# Tuning an antibody Fv against a FlgD/Vpr Ig-like domain

The surface this Fv covers is a stretch of β-strands and their neighbouring loops, with exposed hydrophobic side chains flanked by arginines. It belongs to a FlgD/Vpr Ig-like domain-containing protein from the FCB group of bacteria.

Target sequence: MAVRYFPNPFNPETTIRYDLPEAGTVVLDIYNVSGQQLRSLVQEGQDAGEHVAIWDAQDNNGRPGSSGIYIYRLIVDGGTFSATQRMVLLK

Starting Fv: VH: DVQLVESGGGLVQPGGSRKLSCAASGFTFSSYDMHWVRQAPEKGLEWVAYIEKKGRLTYYADTVKGRFTISRDNPKNTLFLQMTSLRSEDTAMYYCARDIDYSTPLFGVMDVWGAGTTVTVSS VL: DIQLTQSPASLAVSLGQRVTISCRASESLLGVFGNNLQWYQQKPGQPPKLLIYAASNLESGVPARFSGSGSGTDFSLNIHPVEEDDIAMYFCQQSYTEHLTFGGGTKLEIK

A model of the two together, with the target as the first chain:
Amino acid sequence: MAVRYFPNPFNPETTIRYDLPEAGTVVLDIYNVSGQQLRSLVQEGQDAGEHVAIWDAQDNNGRPGSSGIYIYRLIVDGGTFSATQRMVLLK
Amino acid sequence: DVQLVESGGGLVQPGGSRKLSCAASGFTFSSYDMHWVRQAPEKGLEWVAYIEKKGRLTYYADTVKGRFTISRDNPKNTLFLQMTSLRSEDTAMYYCARDIDYSTPLFGVMDVWGAGTTVTVSS
Amino acid sequence: DIQLTQSPASLAVSLGQRVTISCRASESLLGVFGNNLQWYQQKPGQPPKLLIYAASNLESGVPARFSGSGSGTDFSLNIHPVEEDDIAMYFCQQSYTEHLTFGGGTKLEIK
Repeated sequence: MAVRYFPNPFNPETTIRYDLPEAGTVVLDIYNVSGQQLRSLVQEGQDAGEHVAIWDAQDNNGRPGSSGIYIYRLIVDGGTFSATQRMVLLK
Repeated sequence: DVQLVESGGGLVQPGGSRKLSCAASGFTFSSYDMHWVRQAPEKGLEWVAYIEKKGRLTYYADTVKGRFTISRDNPKNTLFLQMTSLRSEDTAMYYCARDIDYSTPLFGVMDVWGAGTTVTVSS
Repeated sequence: DIQLTQSPASLAVSLGQRVTISCRASESLLGVFGNNLQWYQQKPGQPPKLLIYAASNLESGVPARFSGSGSGTDFSLNIHPVEEDDIAMYFCQQSYTEHLTFGGGTKLEIK
């Protein structure tokens, strides 16, 4: 079964799934439409295999986000793999 | 070929209503957010409304909020703008526009435009 | 709402010259993914056409004689060399917020 990097549909808690073909350093961040970073979900080395990150719709200070447009960015090993996606938060 | 074709314009009396349509072809319509943008005669561009690819989220310019409703019918590849309580200042060419692909980490970049349809609000 | 001020309002230049059109934003448009500013060309009787997104990225199919520069609040569209086909209105547009706004436009003519 193929593991998607980008969950769909999105709800107040979003699940981001990705598959690492080999161990690597993962950075996964959430941004608003202006490109301001709201949340750091993952910033660590991870083993090969399937991984799941959950965004609870809160910024780094625990403040809830409004319904709206957001962007997540996944980077592995400083850009060996990268993915970005617009996403929508609905409350 | 990627194409957007607006229709439904025409002459309307003040206080009247009109529904604009935008037919999309040549791309997967349901994968893109969409906008309406208008241009009064001999004037600049004014953003009017936005709708998310599944219709779950909308935004409106303050000048039209409460009077205009953006909607979409994805199975029919069609975008709509329902206009009510029309005023003379709503007289404009109305364009539908496609927002940039979701894989680009941006919003509000309108990469495809229709030819427009004219709404004239006059007694 | 973010105001965009374009200058000049109009200009006329000879073929082959360089044109610079300015756009100034009422607040910074810079984010992690770049500046949230676009440029559009609107030829007479035609809809707008995207030229440049995120201040400096040339849209596919747009000639390399168009370029964009600037950051924060001050942005420029450059055309060099100017060709007959460039007679148009040019608009900047911000996308820093969900409430999009356009500059007032700049009319380019060939003398």

Binder residues carry H: (heavy) or L: (light), and target residues have no prefix. Numbering runs sequentially along each chain and follows no antibody scheme.

At the start, CDR-H2 covers Ile69, Val88 and Leu90. CDR-H3 follows the strand from Thr84 to Arg86, and Arg86 forms salt bridges with H:Asp33 and H:Asp99. The light chain covers Tyr31, the Val33–Gly35 loop, Ile71 and Arg73.

Nothing here is measured: the structures are modelled, and each outcome reflects how a prediction rates the interface. Each candidate is built on and compared with the baseline, the best design up to that point.

## 1. H:L106Y

H:Leu106 in CDR-H3 hydrogen-bonds to Arg86 through its backbone. With tyrosine there, predicted affinity is essentially unchanged, and the starting design remains the baseline.

The bond persists, as one might expect when it does not involve the binder's side chain. Nearby, L:Phe33 picks up Thr84 while H:Ser103 loses its bond to that residue.

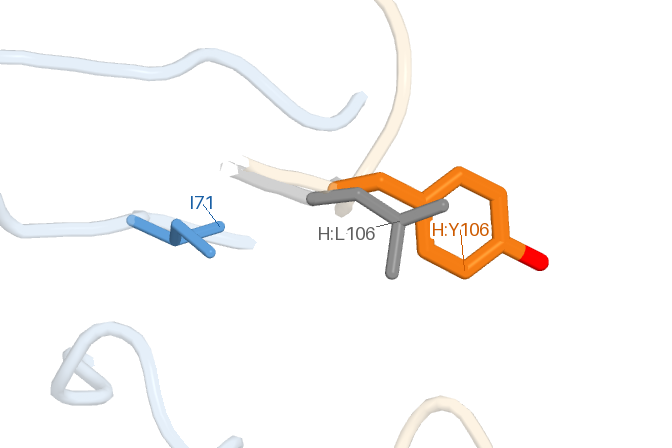
H:L106Y near Ile71, with the old side chain gray, the new one orange and target residues blue. The close-ups each come from a single predicted structure, whose polar contacts are dashed; the text follows the consensus of the predictions, so the two can differ.

## 2. H:L106Y+L:V32A+L:N36L

The same tyrosine comes with two CDR-L1 substitutions. L:Val32 lies against Tyr31 and Gly35, pairing backbones with the latter, and L:Asn36 hydrogen-bonds to the Ser34 backbone. This candidate outperforms in silico, and all three substitutions enter the baseline.

L:Ala32 keeps the valine's contacts, L:Leu36 rests against Ser34 in place of the polar bond, and L:Tyr96 loses its bond to Gln36. Since H:L106Y alone is neutral, the gain probably involves the light-chain pair, perhaps through a snugger fit around the target loop. Their separate contributions are unknown.

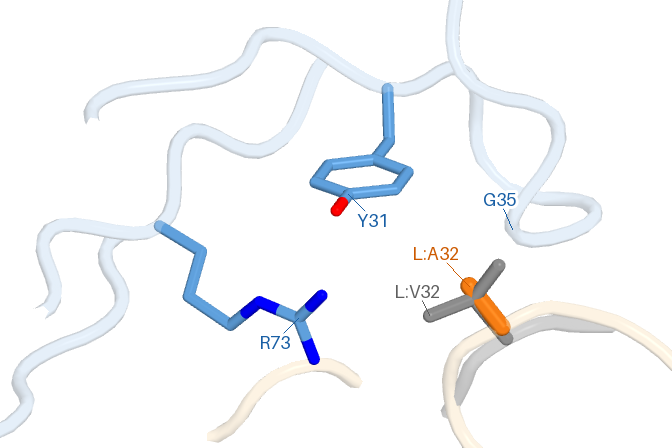
L:V32A beside Tyr31, Gly35 and Arg73.

## 3. H:L57Y+L:L36D

H:Leu57 in CDR-H2 sits on Gly68 and Val88, and L:Leu36 sits on Ser34. The result is a much poorer predicted binder and is dropped.

H:Tyr57 spreads onto Ser67 and Ile69, but H:Tyr59 loses Ile69 and H:Tyr102 loses its backbone pairing with Arg86. L:Asp36 only grazes Val33 and Ser34. The larger ring may crowd its neighbour, or the carboxylate may be costly to bury without a partner.

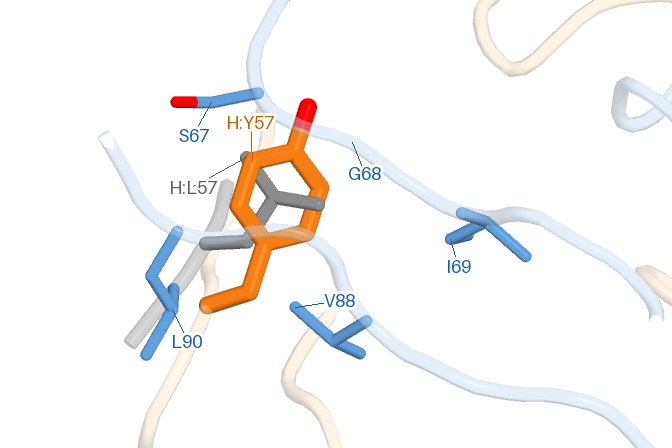
H:L57Y with Ser67, Gly68, Ile69, Val88 and Leu90.

## 4. L:G31S+L:F33L+L:Y96Q

L:Gly31 lies at the fringe of Ser34 and Gly35, while L:Phe33 covers Tyr31, Gly35, Ile71, Arg73 and Thr84. L:Tyr96 in CDR-L3 leans on Ser34 and bonds to it through its backbone. Predicted affinity decreases sharply, so the baseline stands.

The modelled pose is too uncertain to read contacts from. Removing two aromatic rings could plausibly undermine the light chain's grip, though losing a flexible glycine may also matter.

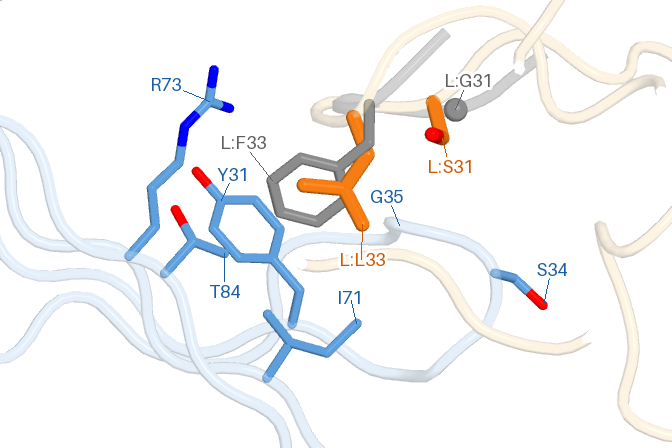
L:F33L and L:G31S with Tyr31, Ser34, Gly35, Ile71, Arg73 and Thr84.

## 5. H:L57N

H:Leu57, over Gly68 and Val88, now changes on its own. The candidate underperforms in silico and is set aside.

Asparagine is similar in size but polar, and it makes only faint contact with the patch. H:Tyr59 trades its packing against Ile69 for a bond to that residue's backbone. The likely lesson is that this greasy spot prefers a nonpolar cover.

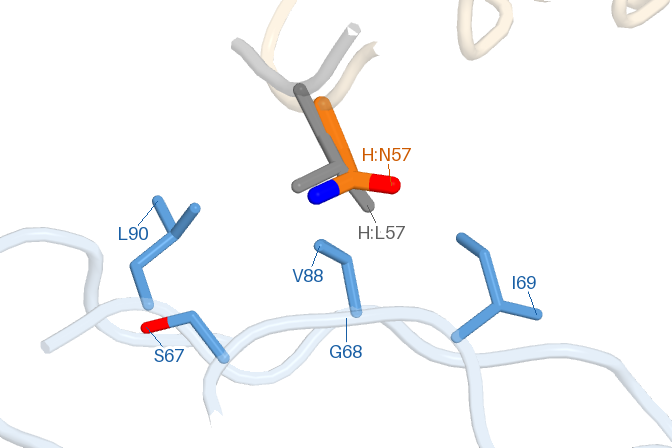
H:L57N with Ser67, Gly68, Ile69, Val88 and Leu90.

## 6. H:Y102K+H:T104P+H:F107A

In CDR-H3, H:Tyr102 lies along Arg86 and pairs with its backbone, H:Thr104 skims Thr84 and Arg86, and H:Phe107 contacts Val33, Ile69 and Arg86. This is expected to be a far weaker binder and is not kept.

No reliable pose emerges. Each substitution is a suspect: lysine brings positive charge toward an arginine, proline constrains the loop, and alanine removes a central hydrophobic ring.

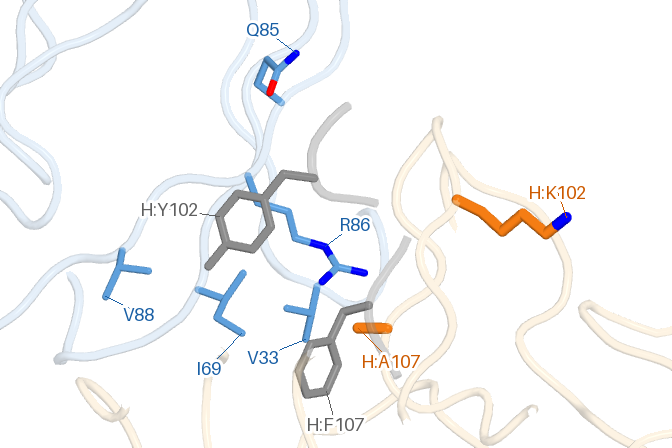
H:F107A and H:Y102K with Val33, Ile69, Gln85, Arg86 and Val88.

## 7. H:Y59I+H:D99S

H:Tyr59 rests on Ile69, and H:Asp99 forms a salt bridge with Arg86. Predicted affinity decreases, leaving the baseline in place.

H:Ile59 hardly reaches Ile69, and H:Ser99 offers Arg86 only a neutral hydrogen bond. H:Asp101 and L:Glu98 gain bonds, but the H:Tyr102 backbone pairing goes. Lost packing, lost charge complementarity or both could be responsible.

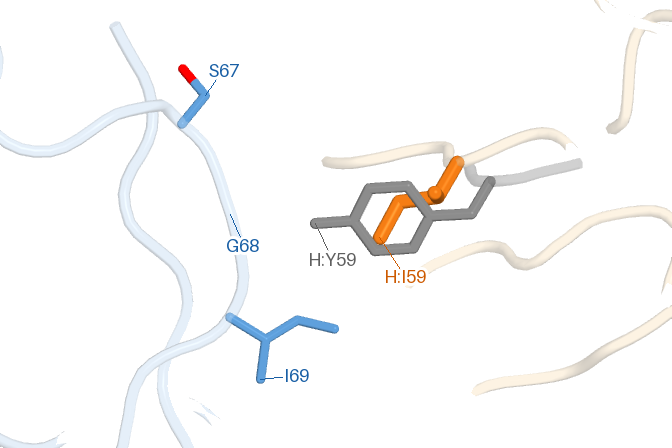
H:Y59I beside Ser67, Gly68 and Ile69.

## 8. H:Y106E

H:Tyr106 engages Arg86 through its backbone. The glutamate version is a poorer predicted binder and is discarded.

That bond survives, but no salt bridge to Arg86 appears. H:Glu52 loses Val88, and H:Tyr102 loses its backbone pairing. Another acid may unsettle a site where H:Asp33 and H:Asp99 already serve the arginine.

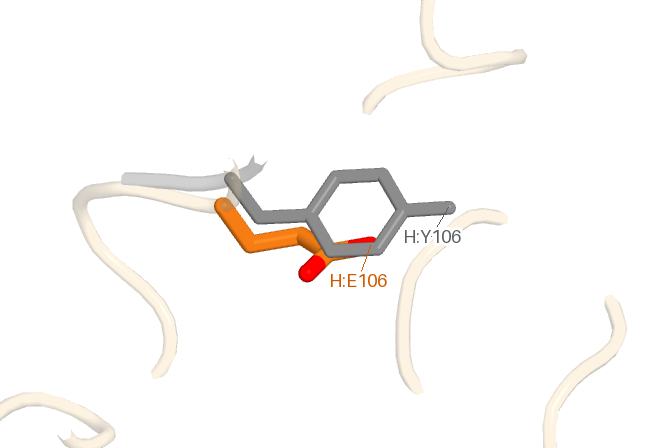
H:Y106E, with no target residue close enough to draw.

## 9. H:Y59L+L:F33T

H:Tyr59 covers Ile69, and L:Phe33 spans the patch around Tyr31, Ile71 and Arg73. The pair underperforms badly in silico, and neither substitution is retained.

H:Leu59 just brushes Ile69, and L:Thr33 finds no consistent partner. The backbone pairings of L:Ala32 with Gly35 and H:Tyr102 with Arg86 also disappear. The smaller side chains probably leave hydrophobic surface uncovered under both chains.

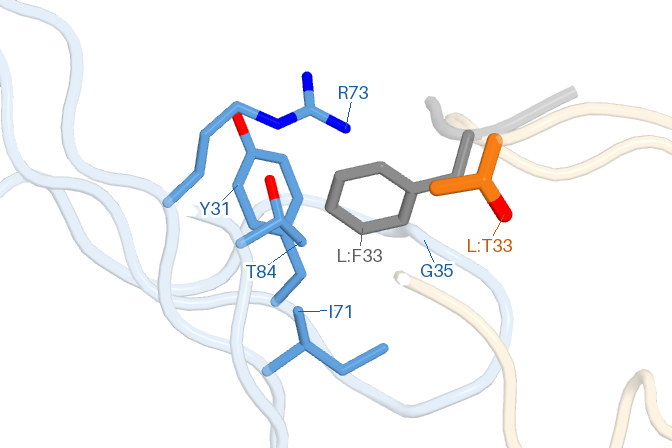
L:F33T with Tyr31, Gly35, Ile71, Arg73 and Thr84.

## 10. H:R56G+L:F33Y

H:Arg56 in CDR-H2 lies against Leu90, and L:Phe33 occupies the Tyr31–Ile71 patch. A large decrease in predicted affinity follows, so the baseline is unchanged.

H:Gly56 all but lets go of Leu90. L:Tyr33 keeps Tyr31, Ile71 and Thr84 but loses Gly35 and Arg73, and the L:Ala32 and H:Tyr102 backbone pairings break. The added hydroxyl may shift the ring, although the glycine could equally be to blame by loosening CDR-H2.

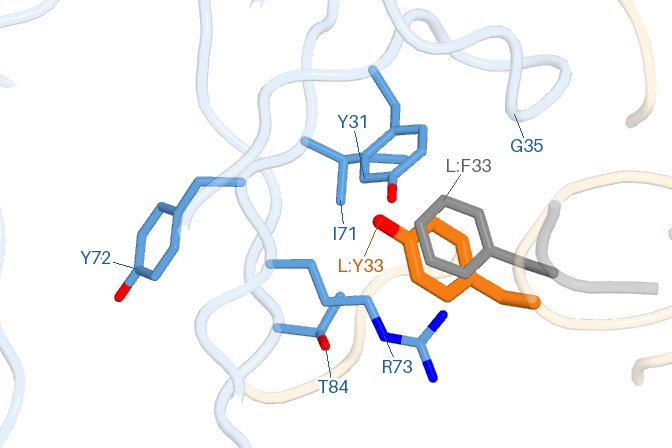
L:F33Y with Tyr31, Gly35, Ile71, Tyr72, Arg73 and Thr84.

## 11. H:D99H+H:Y102H

Both original residues engage Arg86, H:Asp99 by charge and H:Tyr102 by packing and backbone pairing. The double histidine is expected to be a much weaker binder and goes no further.

H:His99 makes only marginal contact with Arg86, H:His102 settles on Gln85 instead, and H:Tyr59 loses Ile69. Histidine cannot supply the aspartate's negative charge, and giving up the arginine from both positions likely explains the drop.

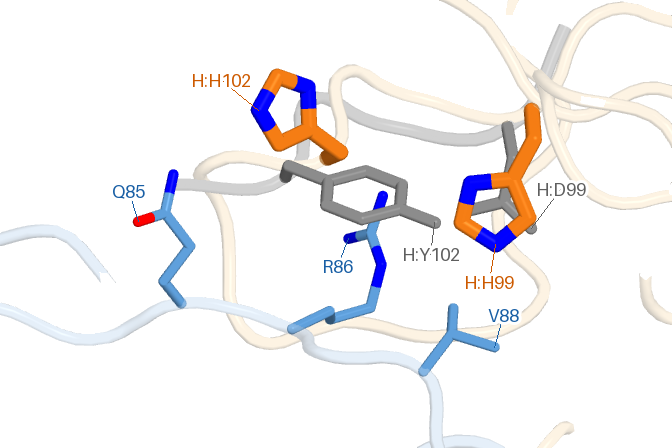
H:Y102H and H:D99H beside Gln85, Arg86 and Val88.

## 12. H:I100T+H:Y102L

H:Ile100 bonds to Arg86 through its backbone, while H:Tyr102 lies against that arginine and pairs with its main chain. Predicted affinity increases, and this candidate becomes the baseline.

H:Thr100 has little contact with Arg86. H:Leu102 preserves both of the tyrosine's interactions and adds a backbone hydrogen bond to Gln85. A compact nonpolar side chain may let the loop sit closer to the strand, but neither substitution is tested alone.

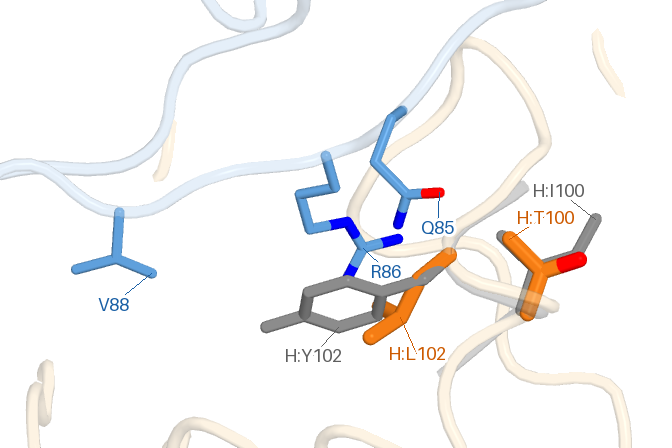
H:Y102L and H:I100T beside Gln85, Arg86 and Val88.

## 13. H:Y59S

H:Tyr59, which lies over Ile69, is the only residue changed here. In silico the serine variant underperforms, and the tyrosine stays.

H:Ser59 makes no lasting contact, H:Leu57 also loses Ile69, and L:Tyr96 loses its bond to Ser34. L:Glu98 moves onto Ile69, apparently without making up the difference. Isoleucine and leucine also fall short of Ile69 from this position, which suggests that the ring's reach matters.

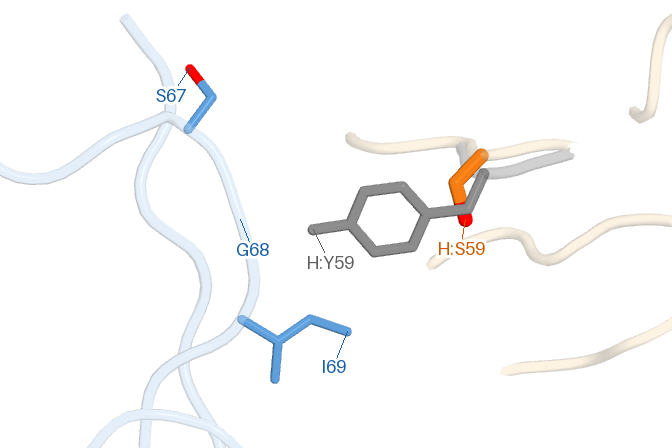
H:Y59S beside Ser67, Gly68 and Ile69.

## 14. L:Y96H

L:Tyr96 touches Ser34 and bonds to it through its backbone. Histidine leaves predicted affinity about level and is not adopted.

L:His96 keeps both interactions, so a smaller ring seems sufficient. Around Arg86, new CDR-H3 backbone bonds appear while the H:Asp33 salt bridge and the H:Tyr106 and H:Phe107 contacts vanish, with no evident net effect.

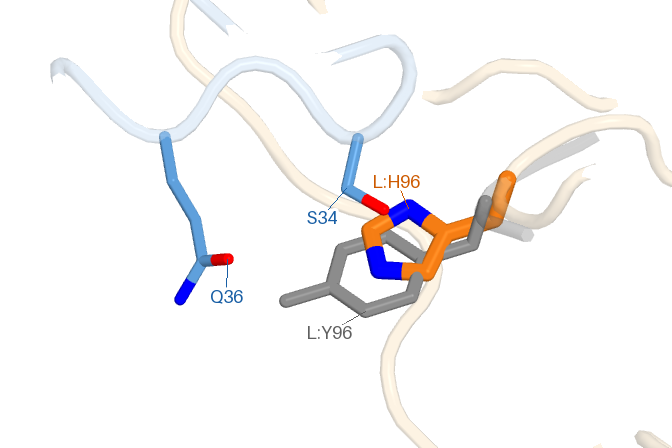
L:Y96H beside Ser34 and Gln36.

## 15. H:E52D

H:Glu52 in CDR-H2 sits against Val88. Shortening it by one methylene gives a better predicted binder, which takes over as the baseline.

H:Asp52 still contacts Val88. The new interactions come from its neighbours: H:Lys54 bonds to the Asn8 backbone, and H:Arg56 reaches Pro9. The shorter acid probably lets CDR-H2 settle toward this additional target loop.

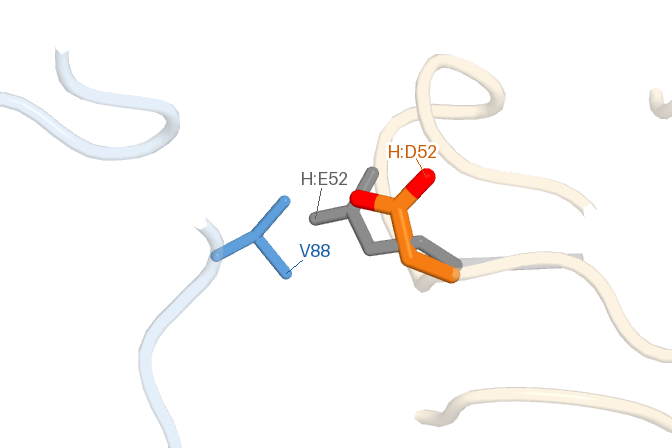
H:E52D beside Val88.

## 16. H:Y106N

H:Tyr106 contributes its backbone bond to Arg86. With asparagine, the candidate performs about equally in silico, so the tyrosine is retained.

H:Asn106 is scarcely in contact with Arg86, and H:Asp33 and H:Phe107 lose their interactions with it, while H:Thr100 gains hydrogen bonds there. Position 106 seems to tolerate varied neutral side chains, with glutamate the only one tried that lowers predicted affinity.

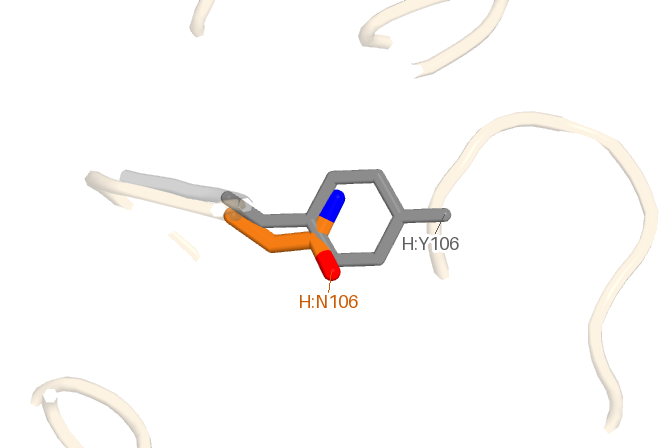
H:Y106N, with no target residue near enough to show.

## 17. H:R56K+H:S103G+H:T104I

H:Arg56 lies against Pro9 and Leu90. H:Ser103 bonds to Thr84 through its backbone, and H:Thr104 lightly touches the same residue. Predicted affinity decreases steeply, and the substitutions are dropped.

H:Lys56 keeps the arginine's contacts. H:Gly103 and H:Ile104 have no stable partner, however, and H:Leu102 loses its hold on Gln85 and Arg86. That points toward a disturbed CDR-H3 tip, perhaps loosened by glycine, though no substitution is isolated.

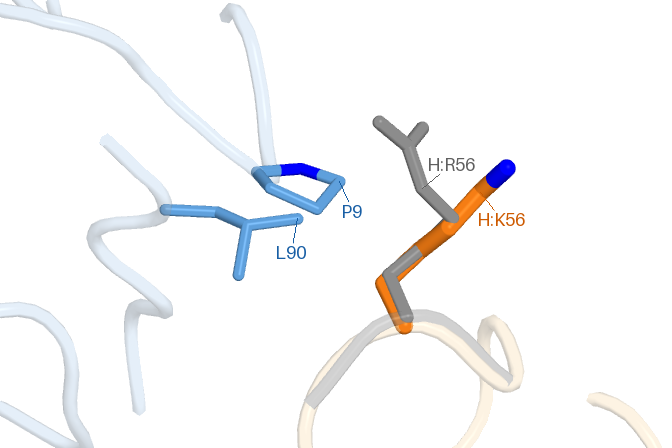
H:R56K beside Pro9 and Leu90.

## The resulting design

Candidate 15 is the best overall, carrying H:E52D+H:I100T+H:Y102L+H:L106Y+L:V32A+L:N36L. It is expected to be a much stronger binder than the starting Fv, and its interface is modelled with confidence.

Final Fv: VH: DVQLVESGGGLVQPGGSRKLSCAASGFTFSSYDMHWVRQAPEKGLEWVAYIDKKGRLTYYADTVKGRFTISRDNPKNTLFLQMTSLRSEDTAMYYCARDTDLSTPYFGVMDVWGAGTTVTVSS VL: DIQLTQSPASLAVSLGQRVTISCRASESLLGAFGNLLQWYQQKPGQPPKLLIYAASNLESGVPARFSGSGSGTDFSLNIHPVEEDDIAMYFCQQSYTEHLTFGGGTKLEIK

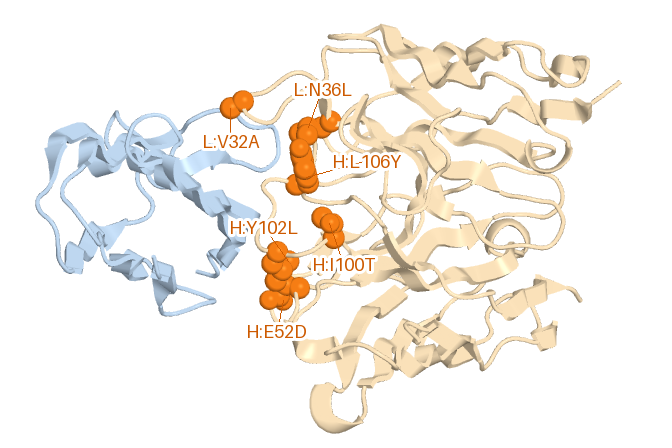
The whole final complex, with the target pale blue, the binder pale orange and the side chains that differ from the start shown as orange spheres.

## What this target wants from a binder

The predictions favor a binder organized around Arg86, with acids at H:33 and H:99 and a CDR-H3 backbone that pairs with the target strand. Leucine at H:102, introduced with H:Thr100, suits that pairing. Many of the poorer predicted binders lose it, including some whose substitutions lie far away.

Over Ile69 and Val88, they favor hydrophobic cover with enough reach: H:Leu57 and H:Tyr59, alongside H:Tyr50 and H:Phe107. A short acid at H:52 appears to help CDR-H2 reach Asn8 and Pro9, while a long side chain at H:56 covers Leu90.

On the light chain, the favored arrangement is L:Ala32 paired with Gly35, L:Leu36 and a ring at L:96 against Ser34, and L:Phe33 over Tyr31 and Ile71. Every replacement of L:Phe33 comes with a large predicted loss, though always in company with other substitutions.

The predictions argue against a polar residue at H:57, a small one at H:59 and an acid at H:106. More tentatively, they also disfavor removing the H:99 charge or putting glycine or proline into the CDR-H3 tip.